The starting design is an antibody Fv set against a Replication factor A C-terminal domain-containing protein from Neocallimastigaceae.

Target: MPITKIRNILSSKQIPNKYRCRVKVVDYMPRKFENFTRPYCTICKKTFDKVKDHEPVCVRCEASGNKIKYAFLFSLLVEDDGKHFLPIIIFEIGKLWKFGTKHYYIDKEKVIGGSKTTLCGNYFDVCIERYKTKQGIRQKVFDTRLI

Starting design: VH: QVQLVQSGAEVKKPGSSVKVSCKASGYNIKYYSMHWVRQAPGQGLEWIGYIFLVMGATEYNQKFKDKATITADESTNTAYMELSSLRSEDTAVYYCARINLNSGYWGQGTLVTVSS VL: DIQMTQSPSTLSASVGDRVTITCSASSSVIAIHWYQQKPGKAPKLLIYTNSNLASGVPARFSGSGSGTEFTLTISSLQPDDFATYYCHQVSDAPFTFGQGTKVEVK

Residues are numbered sequentially along each chain, not by an antibody scheme. Every structure and outcome here is a computed prediction, plausible but untested by experiment.

Heavy-chain Phe52, Val54 and Met55 cover a largely hydrophobic patch on the target's strands, around Met29 and Leu77. Heavy-chain Tyr31 and Tyr32 rest on target Phe85. Both chains surround target Arg31: heavy-chain Ser33 hydrogen-bonds to it, while heavy-chain Tyr50 and Phe52 and light-chain Phe95 pack against it. Light-chain CDR-L3 adds hydrogen bonds along target Tyr28 and Arg31 to Phe33.

## Variant 1

What does light-chain Ala93Ser, in CDR-L3, do?

Result: The modelled interface improves, and this becomes the running best. Serine keeps alanine's backbone hydrogen bonds to target Arg31 and Lys32, while heavy-chain Glu59 stops packing on Arg31. These contacts do not explain the gain.

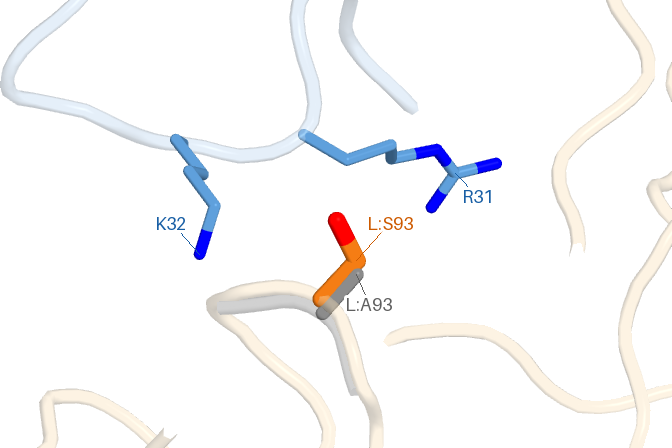
Light-chain Ala93Ser beside target Arg31 and Lys32, with the old side chain gray, the new one orange and target residues blue. In every panel, a dashed line is a polar contact in that particular model; the text counts only contacts that most of the models share.

## Variant 2

How do heavy-chain Leu101Ile and light-chain Ser93His fare together?

Result: They are predicted to weaken binding greatly, and the model cannot place the antibody reliably. In the running best, Leu101 in CDR-H3 lies against target Tyr28 and Ile112. Isoleucine branches nearer the backbone and histidine is bulkier than serine, so either might fit poorly.

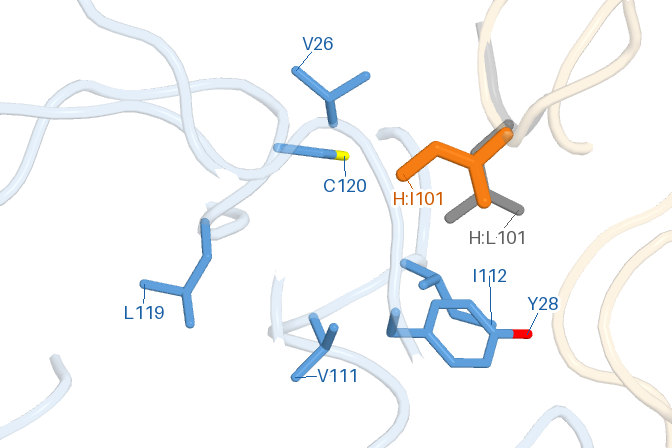
Heavy-chain Leu101Ile near target Tyr28, Ile112 and Cys120.

## Variant 3

What follows from light-chain Ile30Thr and Ser93Trp?

Result: The modelled interface deteriorates sharply. In CDR-L1, Thr30 keeps isoleucine's contacts with target Lys108 and Ile112 but exchanges Phe33 and Gly113 for Glu109. Trp93 packs on target Lys32 instead of hydrogen-bonding to it. Several heavy-chain contacts also change, suggesting a wider shift that cannot be assigned to one mutation.

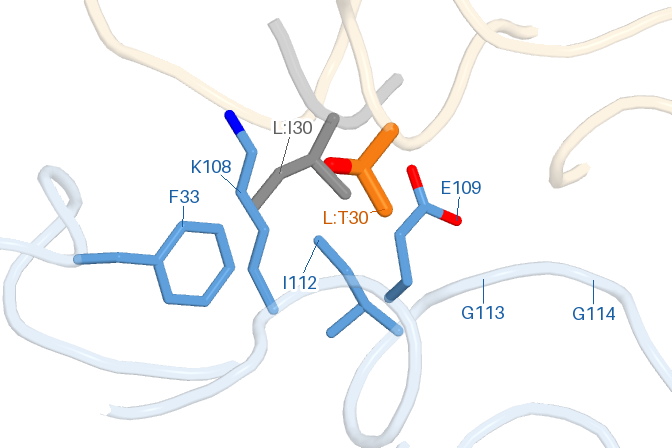
Light-chain Ile30Thr near target Phe33, Lys108, Glu109 and Ile112.

## Variant 4

What is the effect of heavy-chain Tyr50Gly, in CDR-H2?

Result: Predicted binding is much weaker. Tyrosine packs on target Arg31, whereas glycine makes no lasting contact. Heavy-chain Glu59 returns to Arg31, but apparently cannot replace an aromatic ring, whose face suits arginine's flat, charged end.

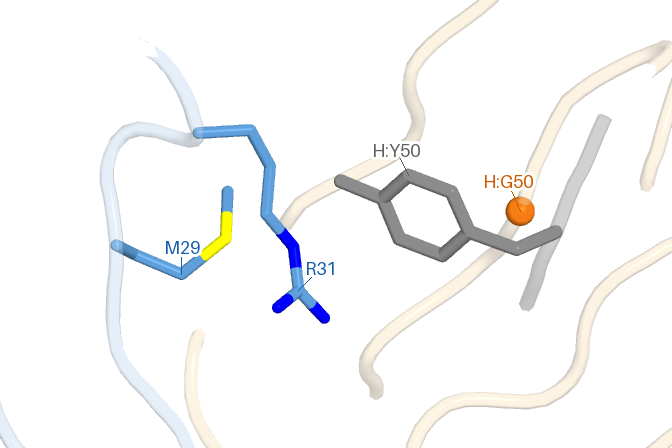
Heavy-chain Tyr50Gly near target Met29 and Arg31.

## Variant 5

What happens with heavy-chain Ser33Asn and light-chain Asn50Asp?

Result: The modelled interface deteriorates badly, with no trustworthy placement of the antibody. Ser33, in CDR-H1, hydrogen-bonds to target Arg31 in the running best, while Asn50, in CDR-L2, only grazes target Gly114. Crowding at the first site or added charge at the second could be responsible.

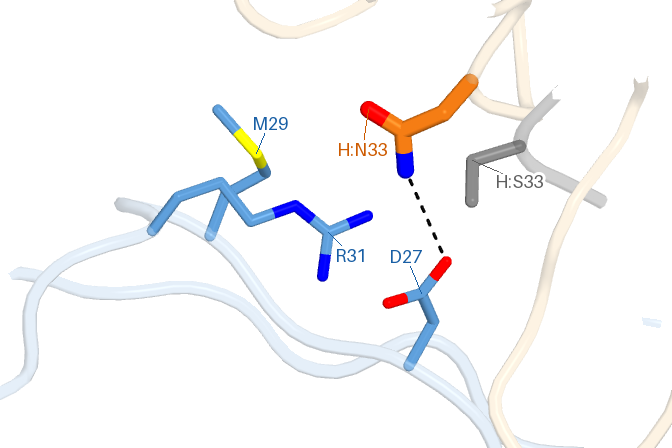
Heavy-chain Ser33Asn near target Asp27, Met29 and Arg31.

## Variant 6

What do heavy-chain Tyr32Phe and Asn102Tyr change?

Result: The pair is predicted to strengthen binding and joins Ser93 in the running best. Phe32 packs on target Phe85 as tyrosine did. In CDR-H3, Asn102 had no persistent contact, but Tyr102 hydrogen-bonds to the backbone of target Val25 and Gly121 and packs on Val26 and Cys120. That reach plausibly helps, although this variant does not separate the two mutations.

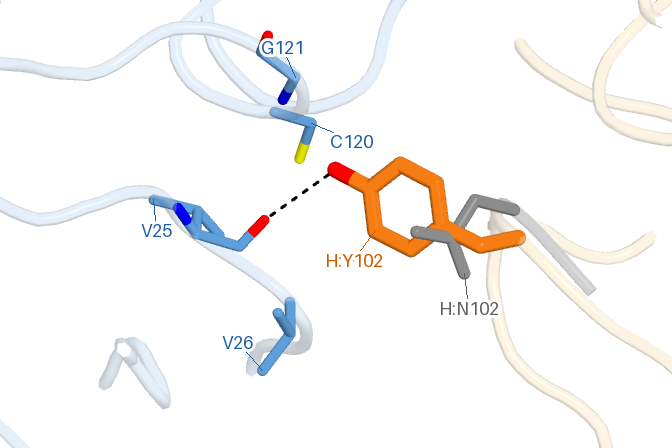
Heavy-chain Asn102Tyr near target Val25, Val26, Cys120 and Gly121.

## Variant 7

How does the design respond to heavy-chain Tyr102Ile with light-chain Ser93Asn?

Result: A large loss of binding is predicted. Ile102 still touches target Val26 but has no hydroxyl to bond with Val25 and Gly121. Asn93 keeps its bond to target Lys32 but loses the backbone pairing with Arg31. Either loss could matter.

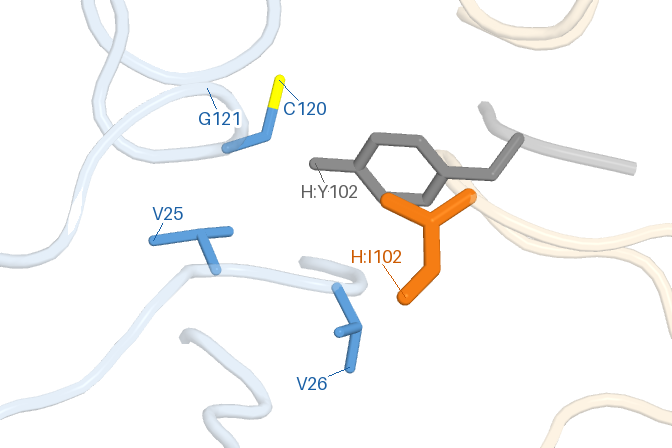
Heavy-chain Tyr102Ile near target Val25, Val26, Cys120 and Gly121.

## Variant 8

What does light-chain Ile30Gly do on its own?

Result: The modelled interface improves greatly, and Gly30 is carried forward in the running best. Isoleucine packed on the target's helical Lys108 and Ile112, whereas glycine only brushes Ile112. Nearby, light-chain Ser28 gains a backbone hydrogen bond to Lys108. Removing the branched side chain may let CDR-L1 settle better against the helix.

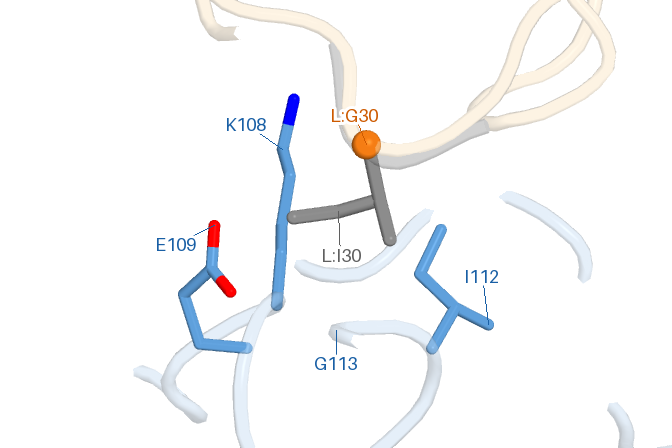
Light-chain Ile30Gly near target Lys108, Glu109, Ile112 and Gly113.

## Variant 9

How does heavy-chain Phe52Asn, in CDR-H2, compare?

Result: It is predicted to weaken binding substantially. Phenylalanine spans target Asp27, Met29, Arg31 and Leu77, while asparagine offers only a hydrogen bond to Asp27. Heavy-chain Met55 also loses target Leu76 and Pro87. A polar bond seems a poor exchange for broad packing here.

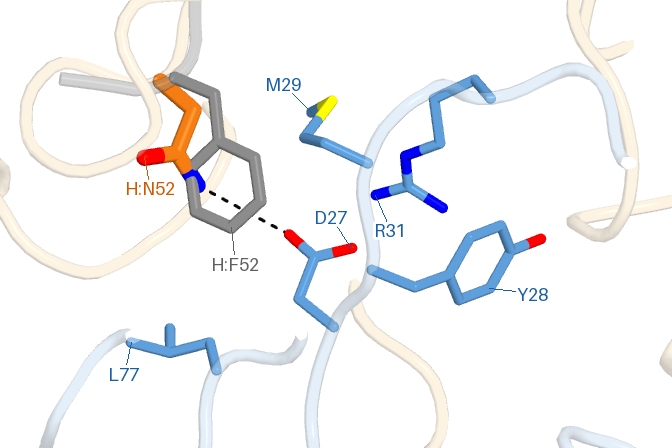
Heavy-chain Phe52Asn near target Asp27, Met29, Arg31 and Leu77.

## Variant 10

What comes of heavy-chain Tyr102Ser?

Result: The modelled interface deteriorates markedly. Tyrosine's hydrogen bond to the backbone of target Gly121 disappears, and serine finds no stable partner. Both carry a hydroxyl, so tyrosine's length and ring probably matter for delivering it.

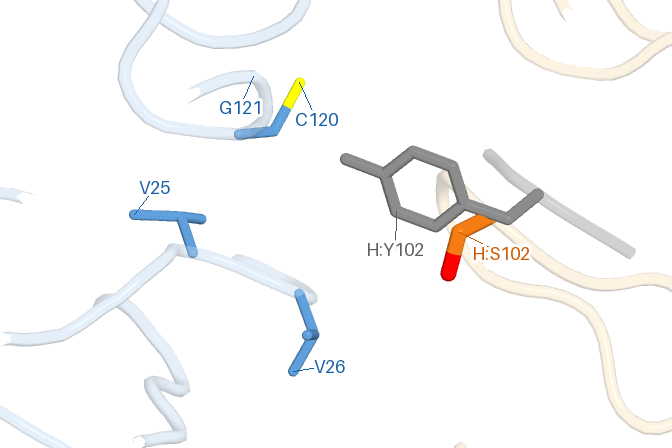
Heavy-chain Tyr102Ser near target Val25, Val26, Cys120 and Gly121.

## Variant 11

What about heavy-chain Phe52Gly?

Result: Predicted binding falls steeply, and the model settles on no dependable arrangement. Glycine has no side chain to cover target Asp27, Met29, Arg31 and Leu77. Together with the asparagine variant, this suggests that the ring anchors the interface.

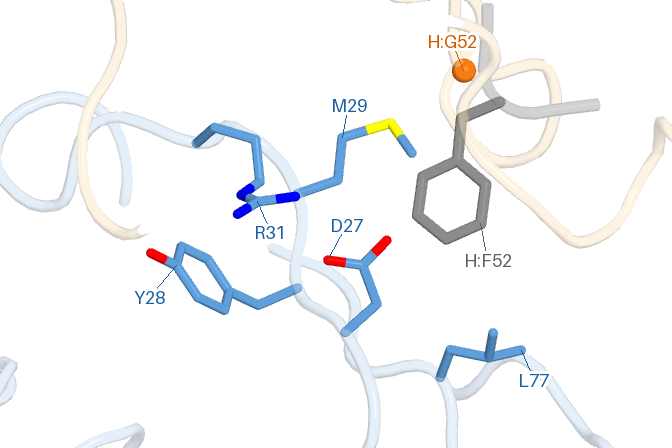
Heavy-chain Phe52Gly near target Asp27, Met29, Arg31 and Leu77.

## Variant 12

How do heavy-chain Tyr50Glu and light-chain Ala31Ile perform?

Result: The modelled interface deteriorates considerably. Glu50 keeps the packing on target Arg31 and adds a salt bridge. In CDR-L1, Ile31 presses on target Ile112 and Gly113, where alanine just grazed Ile112. Meanwhile, heavy-chain Leu101 loses Ile112, and light-chain Asp92 loses its bond to target Phe33. The missing ring, the added bulk or both may outweigh the salt bridge.

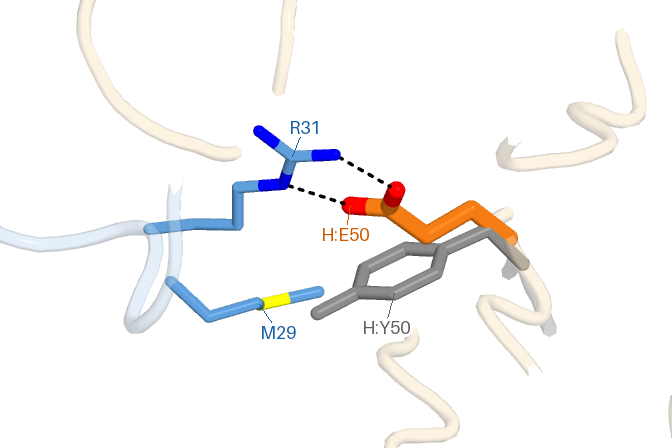
Heavy-chain Tyr50Glu near target Met29 and Arg31.

## Variant 13

What is the outcome of heavy-chain Phe32Ile, in CDR-H1?

Result: Binding is predicted to weaken sharply. Phenylalanine packs on target Phe85, but isoleucine holds no contact with the target. Since tyrosine also reaches Phe85, an aromatic ring appears to matter more than hydrophobicity alone.

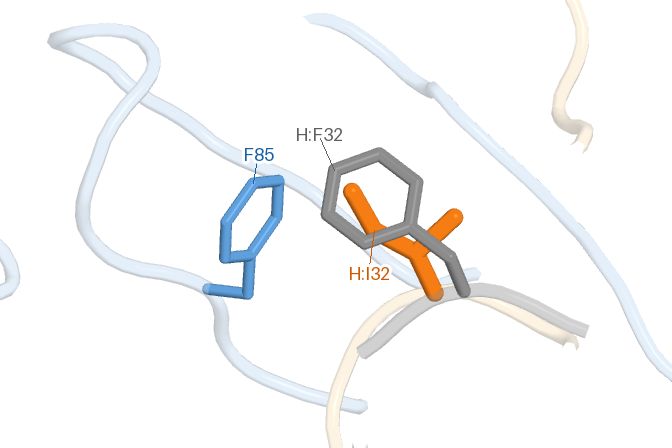
Heavy-chain Phe32Ile beside target Phe85.

## Variant 14

What does light-chain Ser28Trp bring to CDR-L1?

Result: The modelled interface deteriorates greatly. Tryptophan retains the backbone bond to target Lys108 and adds packing on Lys108 and Glu109, but light-chain Asp92 loses its bond to the backbone of target Phe33. A large ring against these charged residues may displace the neighbouring CDR-L3.

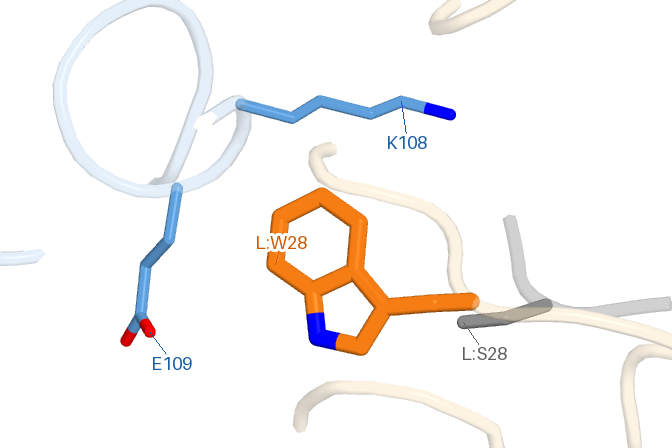
Light-chain Ser28Trp beside target Lys108 and Glu109.

## Variant 15

How does light-chain Ser91Trp, in CDR-L3, fare?

Result: Much weaker binding is predicted. Tryptophan keeps serine's backbone bond to target Tyr28, adds one to Lys108, and packs on Lys108, Glu109, Ile112 and Gly113. However, light-chain Ser28 loses its bond to Lys108, and light-chain Asp92 no longer packs on target Phe33. The ring may wedge into space these loops need.

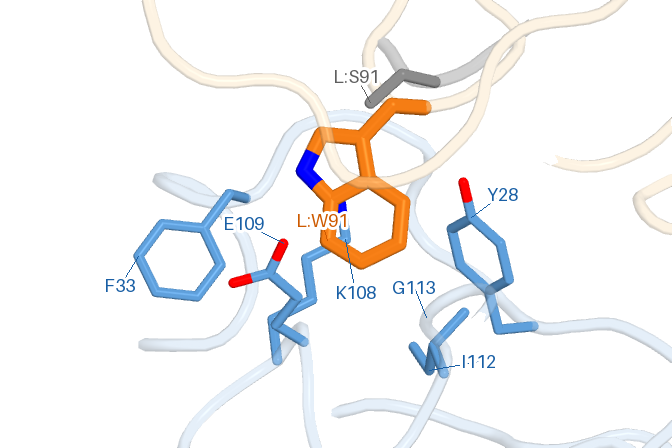
Light-chain Ser91Trp near target Tyr28, Lys108, Glu109 and Ile112.

## The final design

The best overall is variant 8, carrying heavy-chain Tyr32Phe and Asn102Tyr with light-chain Ile30Gly and Ala93Ser. Its interface is modelled with confidence, and its predicted binding is far stronger than the starting design's.

Final design: VH: QVQLVQSGAEVKKPGSSVKVSCKASGYNIKYFSMHWVRQAPGQGLEWIGYIFLVMGATEYNQKFKDKATITADESTNTAYMELSSLRSEDTAVYYCARINLYSGYWGQGTLVTVSS VL: DIQMTQSPSTLSASVGDRVTITCSASSSVGAIHWYQQKPGKAPKLLIYTNSNLASGVPARFSGSGSGTEFTLTISSLQPDDFATYYCHQVSDSPFTFGQGTKVEVK

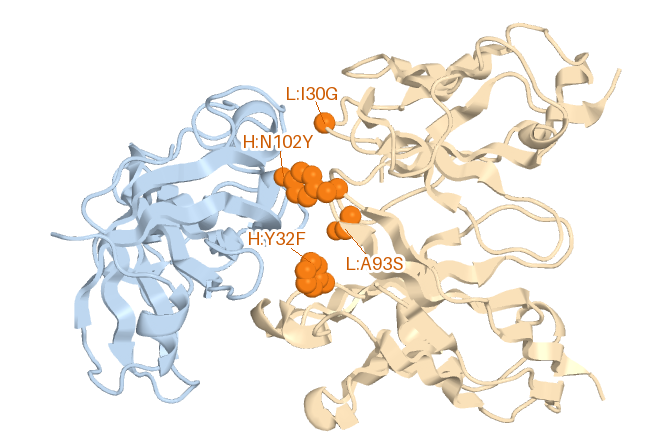
The whole final complex, with the target pale blue, the binder pale orange and side chains that differ from the start as orange spheres.

## What this target wants

The predictions favor aromatic side chains at four heavy-chain positions: Phe52 over the target's Met29 and Leu77 patch, Tyr50 against target Arg31, a ring at 32 against target Phe85, and Tyr102 reaching the backbone of target Gly121. Heavy-chain Val54, Met55 and Leu101 supply further hydrophobic packing and Ser33 bonds to target Arg31, though none was varied alone.

On the light chain, they favor small residues: glycine at 30 and serine at 28, 91 and 93. These seem to leave room for backbone hydrogen bonds to target Tyr28, Arg31, Lys32 and Lys108. In the final model, light-chain Ser93 also bonds to the Arg31 backbone through its side chain, and light-chain Asp92 forms a salt bridge with Lys108.

The predictions argue against trading the heavy-chain rings for small, polar or aliphatic side chains, and against adding bulk beside the target's Lys108 to Ile112 helix, even when it creates more contacts.